Designing a minibinder against the twitching motility protein PilT

How can a small helical protein cover a surface where greasy and charged groups lie side by side? This site on PilT from Clostridia mixes methionine, leucine and valine with acidic and basic side chains. A binder has to shield the nonpolar parts from water without leaving buried charges unpaired.

Target sequence: MIQAIVGRKGSGKTKRLLDMANEALKVEHGHIVFVDDDKRYMYDLRHEIRFVDASEYMPKEHRSPDALVALLGGMLAADYDITLICVDAFHRLANADWENMASLFERLDALGSTHNCTFLLSISADSSELPDFILQYAV

Starting binder, 65 residues: MFDEAEARALAERIEQARRRYPGDPEFDLLARRFERFAESGSPDSRNLRLFAALLRVLEREAERQ

Structure prediction before any mutation:
């Protein structure tokens, strides 16, 4: 399953995503991974949550939907107990237009179904300006 | 896997939050999204609890306002 936290830059999406990850730890018994391209947020997470700095594996010039799917798929292949992956800065990591974003969401939804994992994403945009396909994922 | 009683209880909690914080549109948005989730073909109890976690986060944000 995919859930998306949508809002304009500066609207508190990262803070909400961090709070969601920490709150989910109280009710999830599987592993939780938090993916971001900014290490500053690592210290806002409970220590039980695995932080992954995506910039170590996806330099800005090599970001793409394929690279992001490969990174997340590799994590799931290595740890069957992951039940939640939070992805901050999703637009920056995906480096995709809205058309390619729809395909990416379908690929992640399939990946999550295969591995019994939920993806919780932060998306920078006004919710009133989102393509219709996003509305089914928005929280 | 999907507990309809748990889902109904969460729907009630969301409605209570909408009444308690009427100036905050986030609870109206949450109610609509939860309704879509509850009507989907494949909800499970883990994802139901993620909606409960989001409600708790939104309530804390609203209390800080």
């Amino acid at each position: 399953m995919i859930q998306a936290i949508v809002g304009r830059k500066g609207s508190g999406k990262t803070k909400r995503l961090l709070d969601m990850a920490n709150e989910a730890l109280k009710v999830e018994h599987g592993h939780i991974v938090f993916v971001d391209d900014d290490k500053r947020y690592m210290y806002d997470l409970r220590h039980e949550i695995r932080f992954v700095d995506a910039s170590e594996y996806m330099p800005k010039e090599h970001r793409s939907p394929d690279a992001l799917v490969a990174l997340l798929g590799g994590m799931l292949a290595a740890d069957y107990d992951i039940t939640l992956i939070c992805v901050d800065a999703f637009h920056r990591l995906a480096n995709a237009d809205w058309e390619n974003m729809a395909s990416l969401f379908e690929r992640l939804d399939a990946l999550g179904s295969t591995h019994n994992c939920t993806f919780l994403l932060s998306i920078s945009a006004d919710s009133s300006e989102l393509p219709d396909f996003i509305l089914q994922y928005a929280v | 896997m999907f507990d309809e009683a748990e889902a109904r209880a969460l729907a009630e909690r969301i409605e209570q939050a909408r009444r308690r914080y009427p100036g905050d549109p986030e609870f109206d948005l949450l109610a609509r999204r939860f309704e879509r989730f509850a009507e989907s073909g494949s909800p499970d109890s883990r994802n139901l609890r993620l909606f409960a976690a989001l409600l708790r986060v939104l309530e804390r944000e609203a209390e800080r306002q």

At the outset, binder helix 3 lies along the target helix that carries R16, M20, E23 and V27, and reaches the neighbouring strands. Binder helix 2 meets target R16 and the end of the target chain, including A138 and V139.

All structures and outcomes here come from computation, not from experiment. Each round makes one or more replacements in the template, meaning the best binder so far, and is judged against it.

1. Binder loop residue D44 grazes target N116. On helix 3, L58 rests against target R16, and R60 pairs with target E23 near the like-charged K26. What does D44N+L58D+R60V do? Prediction: Predicted affinity falls sharply, and no reliable binding pose emerges. Charging a nonpolar contact or removing a salt bridge could be responsible, but the effects cannot be separated.

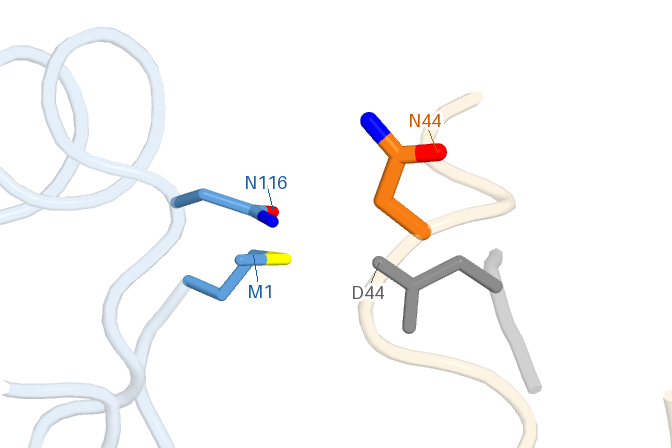
D44N near target M1 and N116, with the old side chain gray, the new one orange and target residues blue. Throughout, dashed lines are the polar contacts of just the one model drawn; only those that persist from model to model count as bonds in the text.

2. Binder A53, on helix 3, touches target E23. How does A53I fare? Prediction: The replacement is predicted to be beneficial and enters the template. Isoleucine reaches target M20, E23, A24 and V27, probably covering nonpolar surface that alanine is too short to bury. Elsewhere, the binder gains contact with target Q3, while its R46 draws away from target E28 and T83.

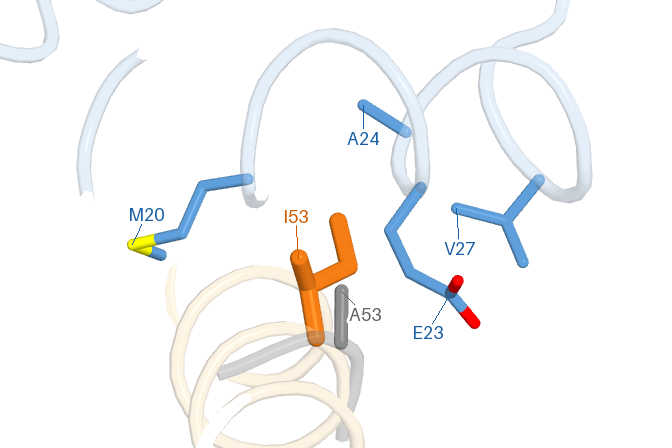
A53I with target M20, E23, A24 and V27.

3. Binder R33, on helix 2, lies against target A138 and V139, hydrogen bonding to the latter's backbone. On helix 3, R46 touches target M1 and bonds to the backbone of target N116, while R60 pairs with target E23. What follows from R33L+R46V+R60Y? Prediction: The set is predicted to be strongly deleterious, leaving the binder's placement uncertain. Lost polar contacts and lost positive charge are plausible causes, though no single replacement can be blamed.

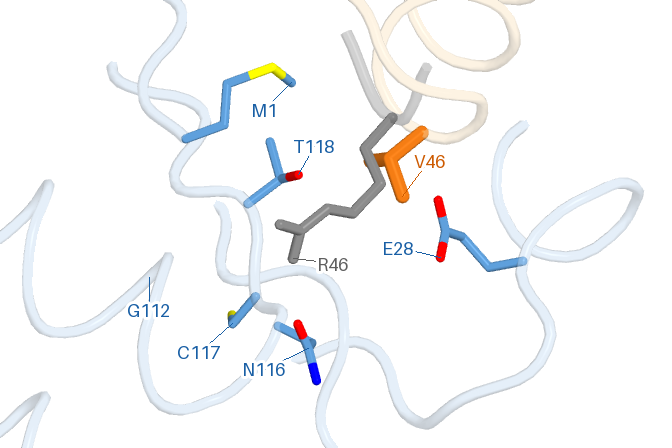
R46V with target residues including M1, E28, N116 and T118.

4. Binder N47, early in helix 3, sits against target Q3. What is the effect of N47V? Prediction: Predicted affinity rises, and V47 is carried forward. Valine contacts target M1 as well as Q3, and binder R49 now touches target V27. A compact nonpolar group probably suits this strand surface because it costs less than an amide to remove from water.

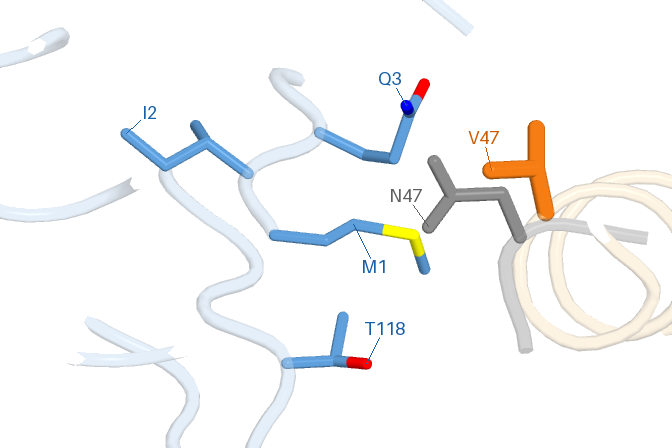
N47V with target M1, I2, Q3 and T118.

5. Binder S42 lies in a loop and makes no lasting contact with the target. Does S42R matter? Prediction: It is predicted to be neutral, so the template keeps serine. Arginine finds no consistent partner either, which likely explains the result, although binder D44 loses touch with target M1.

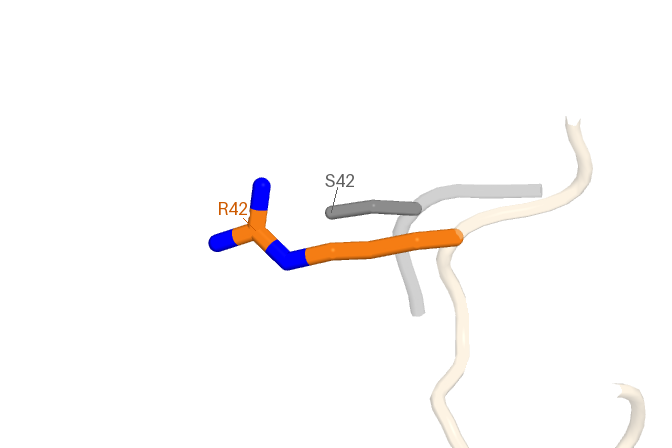
S42R, with no target residue near enough to draw.

6. Binder R33 holds target A138 and V139. On helix 3, L50 touches target Q3, and E61 forms a salt bridge with target R16 near the like-charged D19. What happens with R33E+L50F+E61V? Prediction: Predicted affinity drops steeply, with no dependable model of the complex. An acid near the target's chain end, a bulky ring against its strands and a lost salt bridge could each contribute.

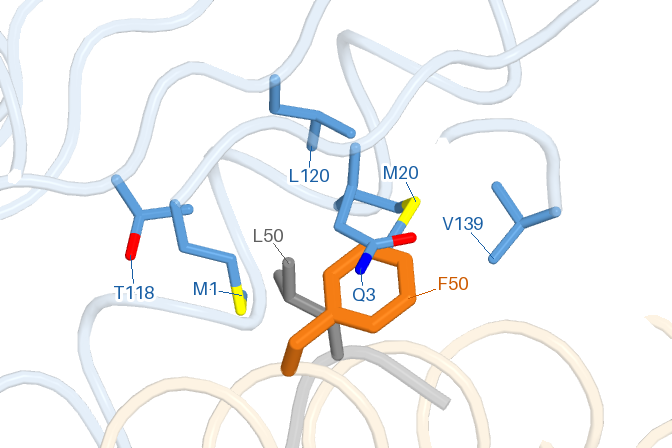
L50F with target M1, Q3, M20, T118, L120 and V139.

7. Binder E26, on helix 2, forms a salt bridge with target R16. How does E26W compare? Prediction: It is predicted to be strongly deleterious. Tryptophan lies against target R16 without pairing with its charge, and binder F51 loses contact with target V139. The large ring may disturb how the binder sits, so the missing salt bridge need not be the cause.

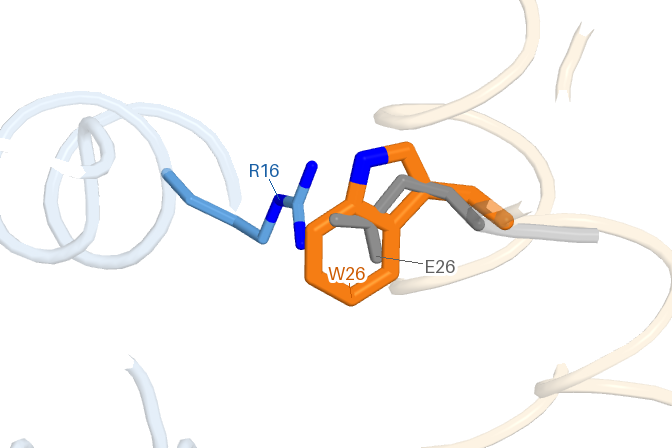
E26W beside target R16.

8. Binder D44, in the loop before helix 3, now rests on target M1. What does D44I bring? Prediction: Predicted affinity falls a long way, and the binder cannot be placed reliably. The contacts do not explain this. Aspartate often caps the start of a helix, so one possibility is that isoleucine removes support for the binder's own fold.

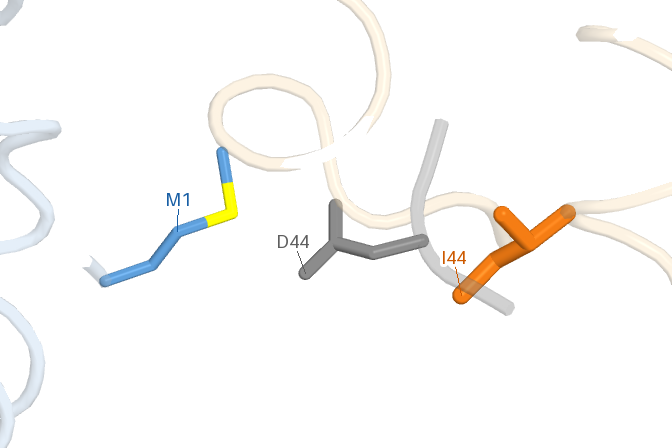
D44I laid onto the template's pose, beside target M1.

9. Binder R33 contacts target A138 and V139, binder S42 has no regular partner, and binder L50 touches target Q3. What comes of R33N+S42R+L50I? Prediction: The combination is predicted to be beneficial and becomes the template. N33 keeps arginine's contacts, including the hydrogen bond to the target V139 backbone, R42 remains unengaged, and I50 adds target T118. A closer fit against the strands may help, but only S42R has been tried alone, and it was neutral.

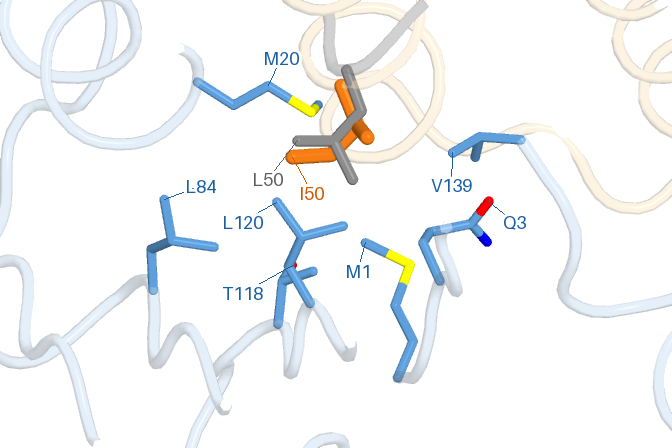
L50I with target residues including Q3, L84, T118 and L120.

10. Binder A5, L29 and S45, on helices 1, 2 and 3 respectively, have no persistent contact with the target. What does A5G+L29E+S45N do? Prediction: Predicted affinity rises, and all three replacements join the template. None of the new residues engages the target consistently, so the contacts leave this gain unexplained.

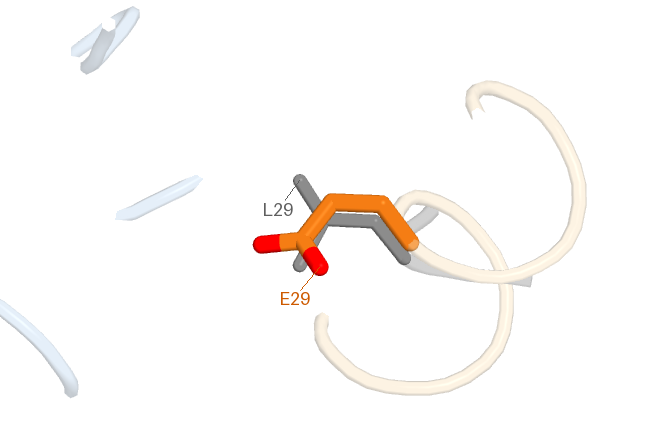
L29E, with no target residue near enough to draw.

11. Binder F51, on helix 3, leans on target V139. How does F51K fare? Prediction: A large loss of affinity is predicted, and no convincing pose remains. The ring probably provides nonpolar packing against the valine, and perhaps within the binder, that a charged lysine cannot supply.

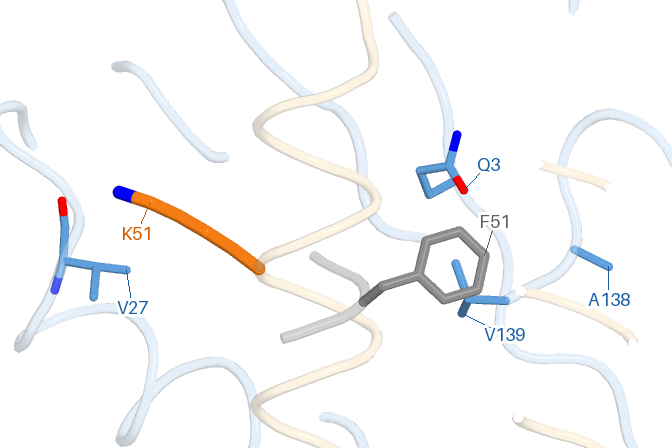
F51K laid onto the template's pose, with target Q3, V27, A138 and V139.

12. Binder N33 bonds to the target V139 backbone. On helix 3, R56 pairs with target E23, and V57 covers target D19 and M20. What is the effect of N33L+R56W+V57R? Prediction: Together they are predicted to be highly deleterious, and the arrangement of the complex becomes uncertain. Leucine cannot make the side-chain hydrogen bond, tryptophan cannot make the salt bridge, and arginine may crowd target M20. Any of these could matter.

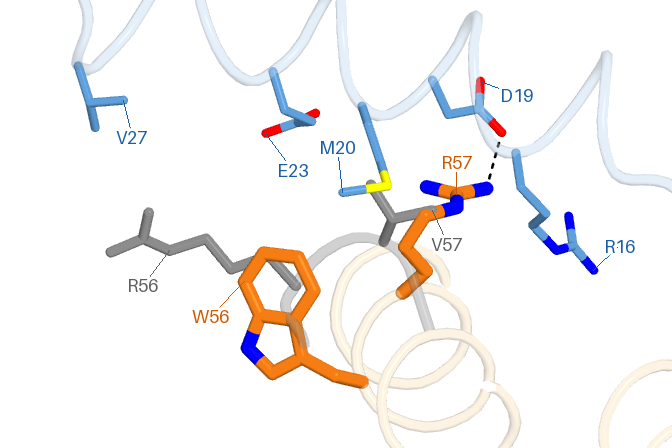
V57R and R56W with target R16, D19, M20, E23 and V27.

13. Binder E26 and R56 pair with target R16 and E23 respectively, while binder I53 spans target M20, E23, A24 and V27. What follows from E26S+I53A+R56P? Prediction: Predicted affinity falls sharply. S26 only brushes target R16, and A53 and P56 each touch just target E23. Binder R36 gains a hydrogen bond to the target L135 backbone, but lost packing, lost salt bridges and proline's tendency to break helices may together outweigh it.

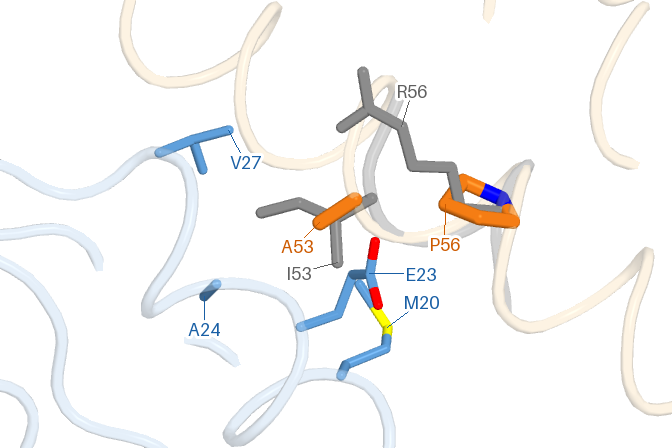
I53A and R56P with target M20, E23, A24 and V27.

14. The template's I53 still covers target M20, E23, A24 and V27. What does I53A do alone? Prediction: It is predicted to be deleterious, though less so than the previous set. Alanine touches target M20 and E23 but misses A24 and V27, supporting the idea that this position needs nonpolar reach.

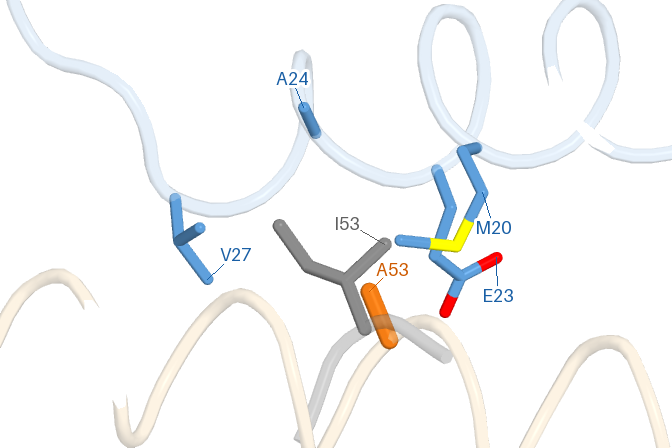
I53A with target M20, E23, A24 and V27.

15. Binder E26 remains paired with target R16. What happens with E26L? Prediction: Predicted affinity is about unchanged, and the template retains glutamate. Leucine makes only glancing contact with target R16, so the salt bridge appears dispensable. This points to tryptophan's size or shape as the likelier problem in round 7.

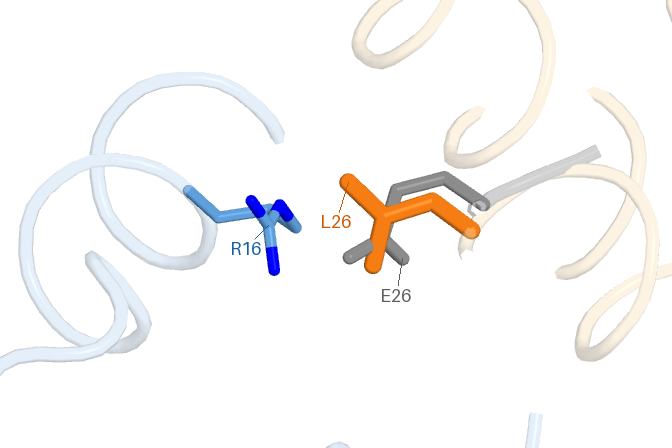
E26L beside target R16.

16. On binder helix 3, R46 touches target M1, R49 lies on target V27 and pairs with target E28, and E61 pairs with target R16. How does R46L+R49I+E61K compare? Prediction: The set is predicted to be strongly deleterious and yields no trustworthy pose. Neither salt bridge can survive, and lysine may repel target R16, but each replacement's share is unknown.

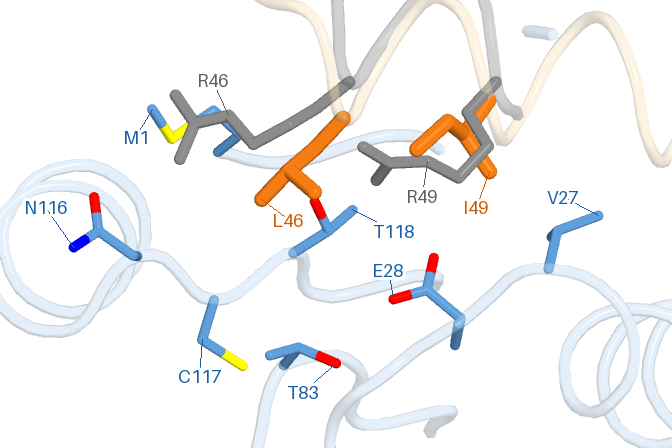
R46L and R49I with target residues including M1, V27, E28 and N116.

17. Binder I53 sits among target M20, E23, A24 and V27. What does I53E bring? Prediction: Predicted affinity falls. Glutamate keeps only target M20 and E23, and binder R56 no longer lies closely against E23. An acid probably covers this nonpolar patch poorly and may also be repelled by target E23.

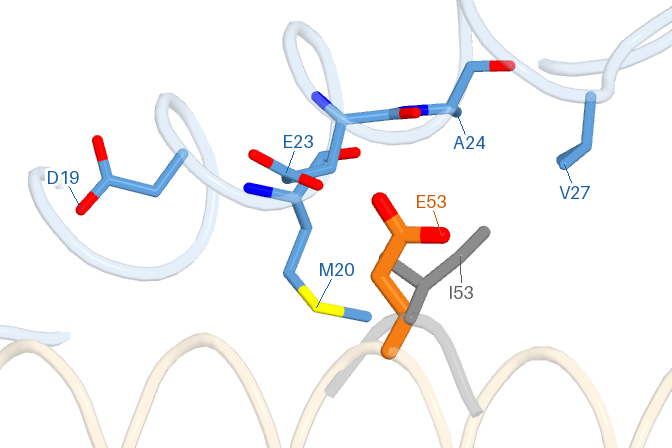
I53E with target D19, M20, E23, A24 and V27.

18. Binder N33 touches target A138 and V139 and bonds to the latter's backbone. What is the effect of N33F? Prediction: The replacement is predicted to be deleterious. Phenylalanine touches the same residues but cannot donate the hydrogen bond, which suggests that this bond, made by both arginine and asparagine, is useful.

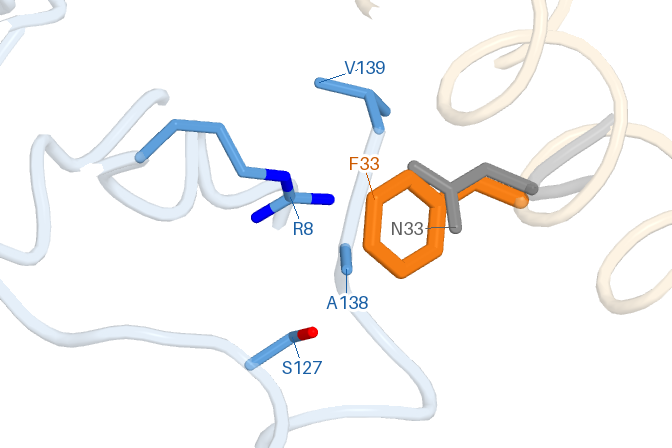
N33F with target R8, S127, A138 and V139.

The best design is the template from round 10, which carries A5G+L29E+R33N+S42R+S45N+N47V+L50I+A53I. Its predicted affinity is far above that of the starting binder, and its interface is modelled with confidence. In this final model, binder R42 also hydrogen bonds to target Q136, a contact that was not consistently present when the replacement was made.

Final binder: MFDEGEARALAERIEQARRRYPGDPEFDELARNFERFAESGRPDNRVLRIFAILLRVLEREAERQ

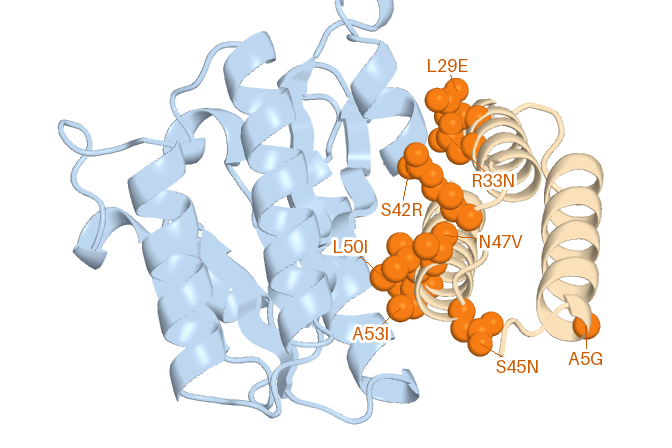
The final complex, with the target pale blue, the binder pale orange and side chains that differ from the start as orange spheres.

The predictions favor a nonpolar face on binder helix 3. The clearest evidence is for isoleucine at 53 against target M20, A24 and V27, valine at 47 against target M1 and Q3, and phenylalanine at 51 against target V139. Binder I50, L54, V57 and L58 complete this face, though none was tested alone. They also favor a hydrogen bond donor at binder position 33, facing the target V139 backbone, and keeping aspartate at loop position 44.

Around this face, binder R49 pairs with target E28, binder R56 and R60 with target E23, and binder E61 with target R16. Keeping these and binder R46 is the cautious choice, since they were replaced only in combinations, all predicted to be strongly deleterious. Binder position 26 can give up its salt bridge for leucine. The predictions argue against tryptophan at 26, phenylalanine at 33, isoleucine at 44, lysine at 51, and a small or acidic side chain at 53.